# Tuning a minibinder against a DUF2258 domain-containing protein

The target is a DUF2258 domain-containing protein.

Target sequence: MKETFWESFMPLTQRFKISPTSKGAIFKLKRWFYLNFFTKISAEVKERNKQAWLELSRRLIDEINRRGASDKPARITLEYEKGANNEFTPLRATVELMEIKPLEVFTIELGKEERKVEEKTGEAEILKAQLSQLLKKAQELGISVEELIKRQS

Starting minibinder: SNLSPGEFGFDAAELMRMMDEIAPRAKRMLKEPGGRRLILRLFIEAAADNGYGEEEIRREAAAFDRWLTRLEREVAEEERRAQ

A model of the two together, with the target as the first chain:
């Protein structure tokens, strides 16, 4: 009797890795939510789960903004319940705000001779910069390029 | 430096705008011989520069390559209409 009771009552826990910023920590949580509680979910449950996510994120944003901590390293741990139809019910979010200091800085030189500095001209240089900005932002948001391309359809 | 609630919804609008800004430049480059290969090389280099792992780069480049196929079709259609 006790096994069934406690297993059916125990909340689930998701502990995320440290993110360089609190903004990044929330985006890791969002991607996890999206993959687990939004895709391949019935329309009625999807809307419920969306509203639960929006409330959770609003509360996190409010607390982080109140502390002026949007650019501080952070780790989020979420306690939640998962219903029989994949209903998402967040119960408690814990945010660890941190400072990061370099432990050591060292450089490895891999070239034996000076490389010629070739002048980058025209479209290729600009395109690489655009792609770099896109990939950096996508990584920060926890959104894959594959997902972006699907959304354009 | 405050967080905006809109950034944490399901809105990828900024990323979509960045893709839209890239598309015309990519189309111009696709018109040149070897342009597609060059664009893919730049994508792979940019992903590596931003710390993407090798398997992740492979998947993302494949998706980006499919997007380039769509752009090539658009370029071909635009050139037919201009004739």
């Amino acid at each position: 009797m006790k096994e069934t009771f406690w297993e059916s009552f125990m909340p689930l826990t998701q502990r995320f890795k440290i993110s360089p910023t609190s903004k990044g920590a929330i985006f890791k949580l969002k991607r996890w939510f999206y993959l687990n509680f939004f895709t391949k979910i019935s329309a009625e449950v999807k809307e419920r789960n969306k509203q639960a996510w929006l409330e959770l994120s609003r509360r996190l944003i409010d607390e982080i903004n109140r502390r002026g901590a949007s650019d501080k390293p952070a780790r989020i741990t979420l306690e939640y319940e998962k219903g029989a139809n994949n209903e998402f019910t967040p119960l408690r979010a814990t945010v660890e705000l941190m400072e990061i200091k370099p432990l050591e800085v060292f450089t490895i030189e891999l070239g034996k001779e000076e490389r010629k500095v070739e002048e980058k001209t025209g479209e290729a240089e600009i395109l690489k910069a655009q792609l770099s900005q896109l990939l950096k932002k996508a990584q920060e948001l926890g959104i894959s390029v594959e997902e972006l391309i699907k959304r354009q359809s | 430096s405050n967080l905006s609630p809109g950034e944490f919804g399901f809105d990828a609008a900024e990323l979509m705008r960045m893709m839209d800004e890239i598309a015309p430049r990519a189309k111009r480059m696709l018109k040149e011989p070897g342009g597609r290969r060059l664009i893919l090389r730049l994508f792979i280099e940019a992903a590596a520069d931003n710390g993407y792992g090798e398997e992740e780069i492979r998947r993302e480049a494949a998706a980006f390559d499919r997007w380039l196929t769509r752009l090539e079709r658009e370029v071909a259609e635009e050139e037919r209409r201009a004739q």

All structures and binding effects described here come from calculation rather than experiment.

## The contacts of helices 2 and 3

The first variant changed the binder with L38I, F43N and E60R, and predicted binding was weaker than for the starting design. In helix 2, F43 had rested against the target's L131, L135 and V145, a hydrophobic patch that the small, polar asparagine hardly reached. In helix 3, arginine lost E60's hydrogen bond to the backbone of target V145. Position 38 had little contact to lose.

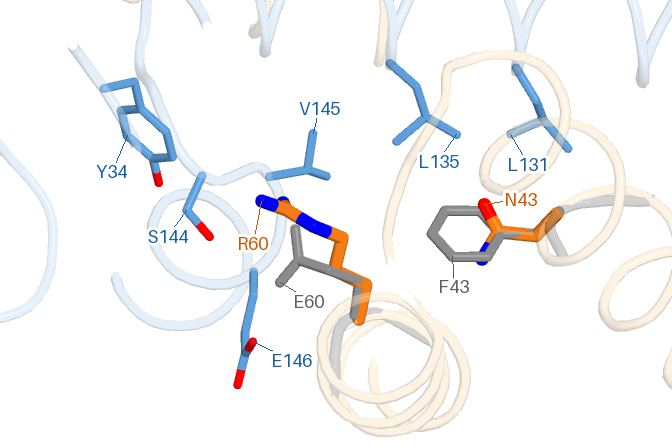
Binder changes E60R and F43N near target L131, L135 and V145, with old side chains gray, new ones orange and target residues blue. Each close-up shows one of several predicted models, with close polar atoms joined by dashes; the text goes by what most predictions agree on, which may be fewer bonds.

L3M, I22N and N50Y left predicted binding about the same. Binder position 3 let go of target K23, I61 and their neighbors, while position 22 in helix 1 lost target L131 and L134 but kept Q130. At position 50 in helix 2, tyrosine lay against target S132 and K136 without asparagine's hydrogen bonds, which suggests those bonds were dispensable.

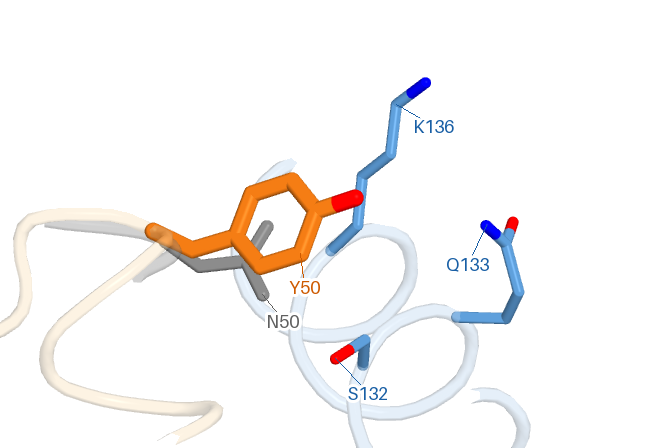
Binder change N50Y beside target S132 and K136.

The calculation was likewise indifferent to N50F, E60G and R66V. Phenylalanine covered target S132 and K136 much as tyrosine had. Binder helix 3 gave up both its hydrogen bond to target V145 and R66's salt bridge with target E146, so neither appeared essential.

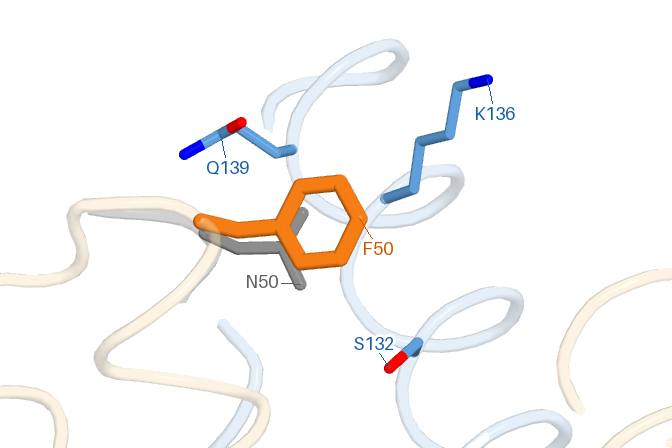
Binder change N50F with target S132, K136 and Q139.

## The hydrophobic face of helices 1 and 2

With M19R, E21K and E60R, predicted binding was far weaker, and no reliable complex emerged. Binder M19 had touched target L134, so arginine may have forced a charge into a nonpolar seam, whereas E21 had only grazed target Q130. The changes also made the binder more positive, and their effects could not be separated.

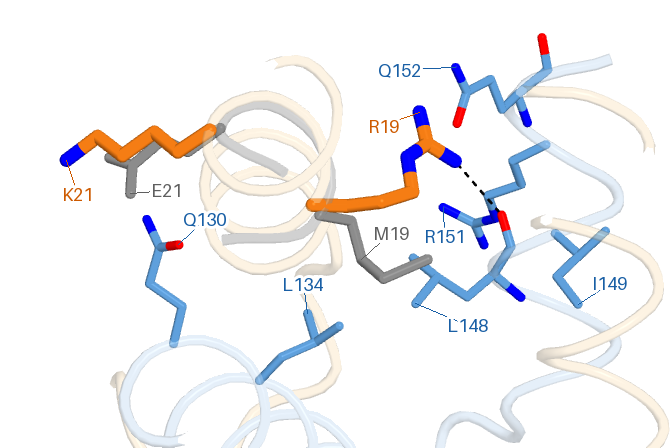
Binder changes M19R and E21K near target Q130, L134 and L148.

I39L, L42D and F43W, all in helix 2, were expected to reduce affinity sharply. The model could not place this variant with confidence. Binder I39 had met target L127, and L42 had sat among target A124, L127 and K128, a largely nonpolar setting that probably suited aspartate poorly. Tryptophan may also have been too large for the patch that F43 filled.

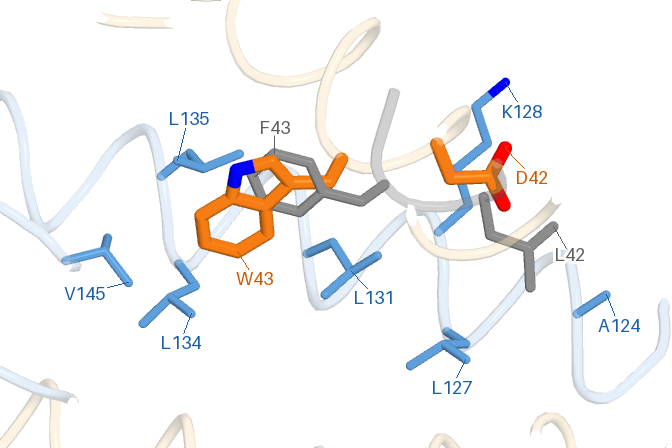
Binder changes F43W and L42D facing target A124, L127, K128, L131 and L135.

Next came N2E, M18A and L42Q, whose predicted effect was negative. Binder position 2 still touched target N65. Alanine, however, barely reached target L134, where M18 had spanned Q133, L134 and K137, and glutamine at 42 held on to target K128 alone. Lost hydrophobic packing was the likely cost.

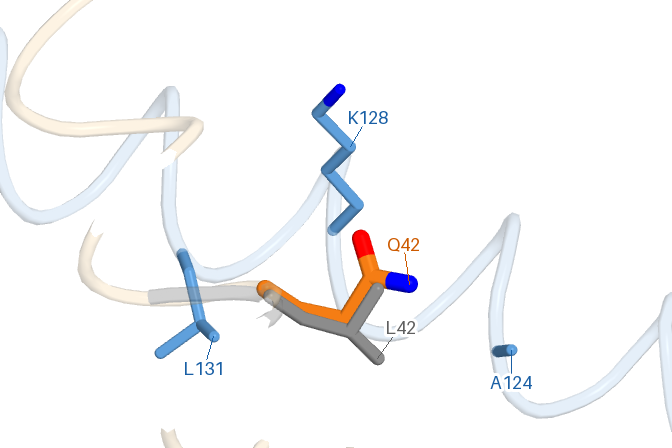
Binder change L42Q near target A124, K128 and L131.

The combination of L15W, R25F and G51Y was strongly disfavored by the calculation, which found no dependable binding arrangement. Binder L15 had nestled among target L134, A138, L141, I143 and L148, where tryptophan may not have fitted. Phenylalanine could not reproduce R25's salt bridge to target E123, and tyrosine added bulk to a binder loop that had only brushed target Q139.

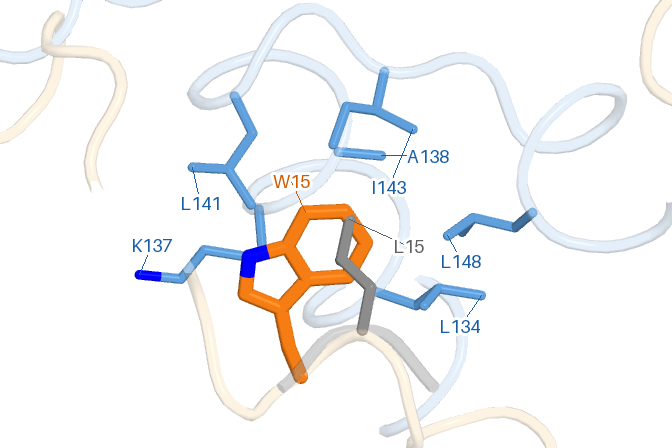
Binder change L15W among target L134, A138, L141, I143 and L148.

N2R, R25V and M29I made no appreciable difference to predicted binding. Valine lost R25's salt bridge to target E123 and hydrogen bond to Q130, but it still touched target L127, as did isoleucine at 29. Binder position 2 stayed on target N65. Losing R25's polar bonds therefore seemed an unlikely explanation for the previous result. The starting design remained the running best.

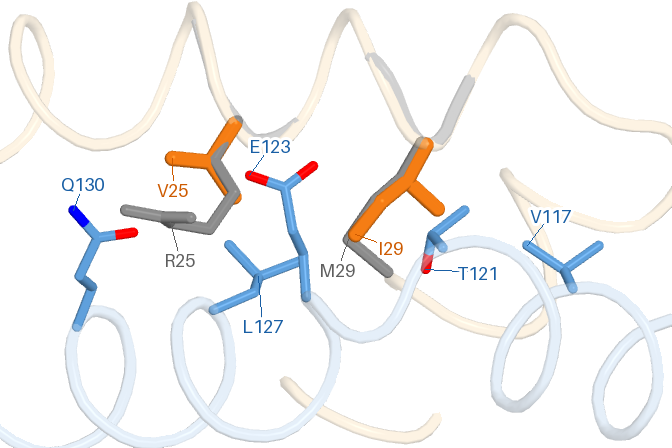
Binder changes R25V and M29I near target E123, L127 and Q130.

## The N-terminus and the helical faces

S1L, F8V and G51E were predicted to boost binding greatly. Binder S1 had hydrogen-bonded to target S70, and F8, early in helix 1, had leaned on target I26, F27 and I61. Neither replacement made a steady contact, and position 51 still only skimmed target Q139, so the contacts did not explain the gain. This variant became the running best, and all three changes were carried forward.

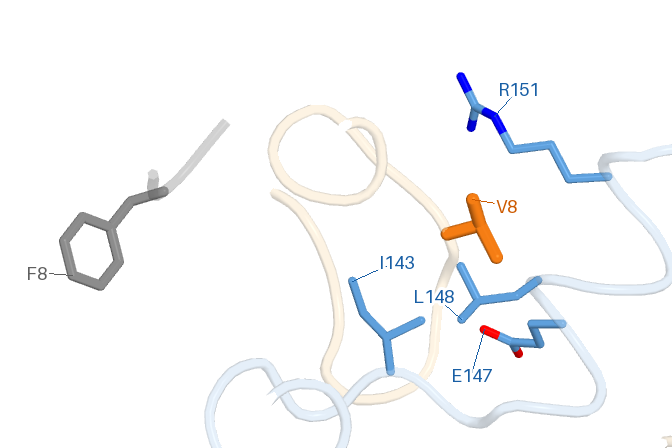
Binder change F8V, shown with target I143, E147, L148 and R151.

On that background, V8L, M18L and R66M had an essentially neutral predicted effect. Binder position 8 stayed clear of the target, and the salt bridge to target E146 again proved expendable. Unlike the earlier alanine, leucine at 18 preserved the packing on target Q133 and L134, suggesting that a nonpolar side chain with enough reach would serve.

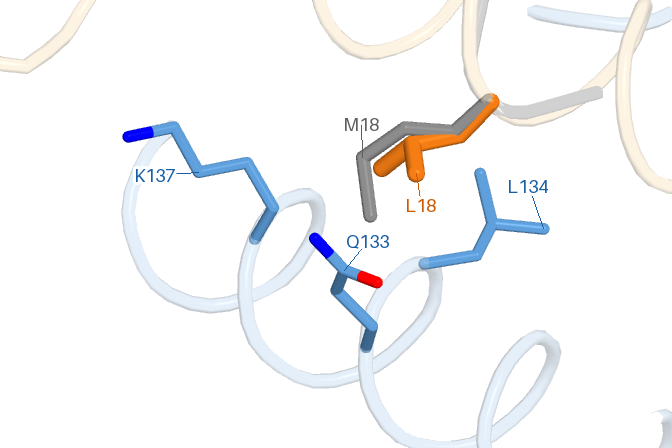
Binder change M18L beside target Q133, L134 and K137.

Predicted binding became much weaker with I22S, L42F and A63I. Serine lost target L131 and L134, although asparagine had done the same without a net penalty. Phenylalanine at 42 lost target L127, and the binder's F43 came off target L131, hinting that the larger ring disturbed the fit of helix 2. In helix 3, isoleucine touched target E146 just as alanine had.

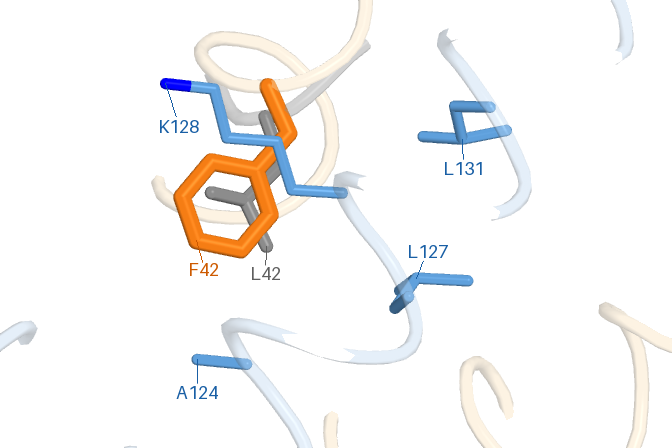
Binder change L42F with target A124, L127, K128 and L131.

V8L, M16L and P33K were expected neither to enhance nor to reduce affinity. Leucine at 16 in helix 1 kept target L148 and Q152 while dropping R151. Position 8 remained out of contact, and in the loop after helix 1, lysine gave up only proline's faint brush with target E113 and V117.

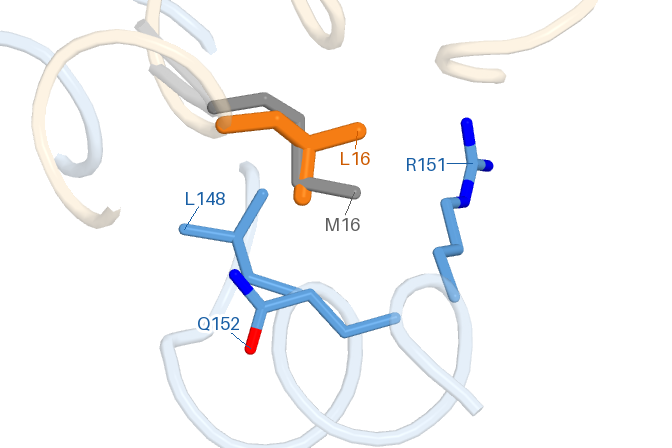
Binder change M16L next to target L148, R151 and Q152.

N50D, Y52F and A63F were predicted to diminish binding severely, and the binder shifted on the target. Aspartate kept only target K136, losing the contact with S132 that both aromatic replacements had retained. In the following loop, phenylalanine lacked the hydroxyl that had tied Y52 to the backbone of target L135, and it lost the packing there too. The larger side chain at 63 reached target V145 and may have pushed helix 3 away.

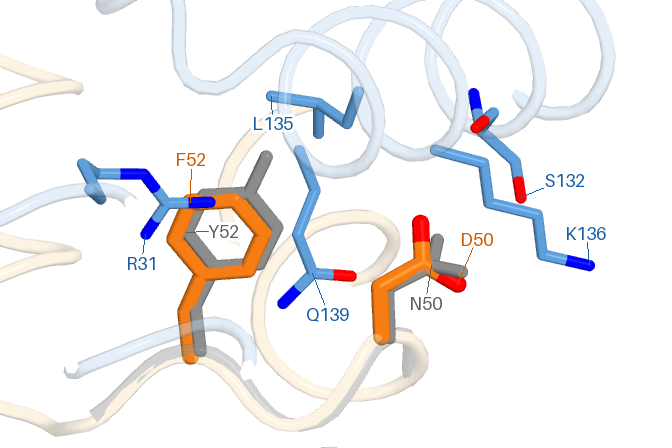
Binder changes N50D and Y52F near target S132, L135, K136 and Q139.

## The start of helix 1 and the outer positions

For V8R, D11Y and E14M, predicted binding was stronger. Where valine had made no steady contact, arginine hydrogen-bonded to the backbone of target G142, lay against I143 and formed a salt bridge with E147, despite the target's positive R151 nearby. Tyrosine replaced aspartate against target L141, plausibly a better match for a nonpolar surface. Methionine gave up E14's salt bridge to target K137. The three changes were kept together as the new running best.

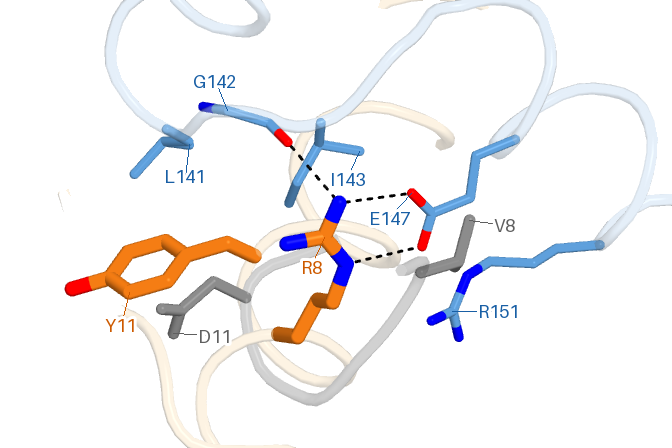
Binder changes V8R and D11Y around target L141, G142, I143, E147 and R151.

L1S, E21R and R36K left predicted binding roughly unchanged. Binder L1 had by now settled on target L141, and restoring serine removed that contact at no evident cost. Position 21 still barely met target Q130, and position 36 in helix 2 had no lasting contact with either side chain.

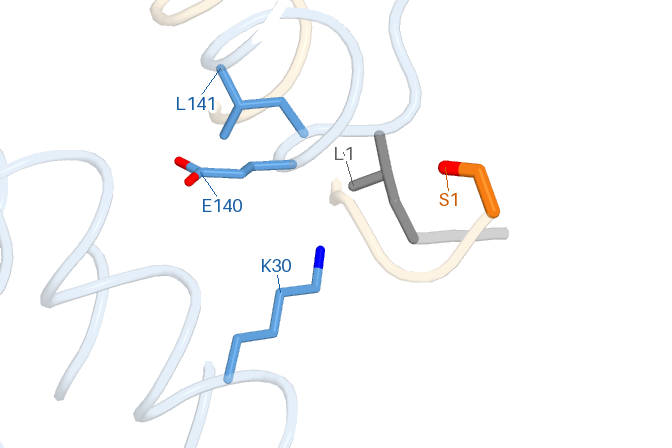
Binder change L1S, shown with target K30, E140 and L141.

R36K, E51G and E55A were neither favored nor disfavored by the calculation. Binder positions 36 and 55 stayed off the target, and glycine at 51 grazed target Q139 as glutamate had. Since undoing either S1L or G51E had mattered little, replacing F8 was the likeliest source of the earlier large gain, though it was never tested alone.

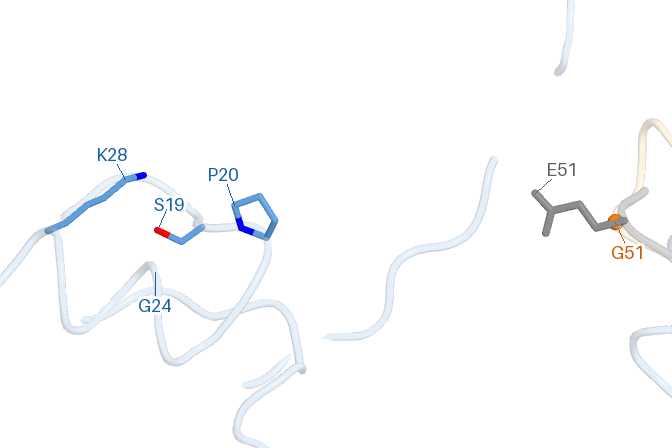
Binder change E51G, shown with target S19, P20, G24 and K28.

## The whole interface

The best design overall carried S1L, F8R, D11Y, E14M and G51E. Its predicted binding was far stronger than the starting design's, and its interface was modelled with confidence. Its steady contacts all lay on the target's C-terminal helices and the loop between them, and the original N-terminal contacts around target F27 and I61 were gone.

Final minibinder: LNLSPGERGFYAAMLMRMMDEIAPRAKRMLKEPGGRRLILRLFIEAAADNEYGEEEIRREAAAFDRWLTRLEREVAEEERRAQ

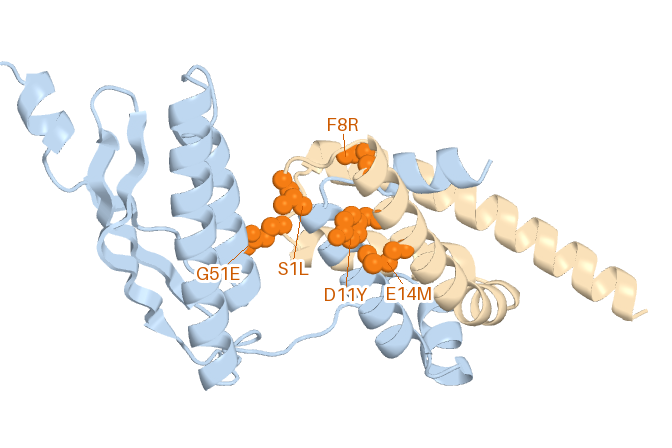
The final complex, with the target pale blue, the binder pale orange and side chains that differ from the start as orange spheres.

The predictions favor a close-fitting hydrophobic face against target L127, L131, L134, L135 and L148. On the binder, that means leucine at 15 and 42, phenylalanine at 43, methionine at 19, and methionine or leucine at 16 and 18. Every variant that altered 15, 19, 42 or 43 had weaker predicted binding, though always with other changes present, so added charge, polarity or bulk is best avoided there.

Around that core, the calculations favor keeping Y52 for its hydrogen bond to the backbone of target L135, and keeping binder position 63 small. Binder position 50 accepted asparagine or an aromatic ring, while aspartate there and arginine at 60 appeared only in disfavored variants. The salt bridges from binder R25 and R66 appeared optional. At the start of helix 1, the predictions favor the combination of R8, Y11 and M14, with arginine reaching for target G142 and E147 and tyrosine covering target L141.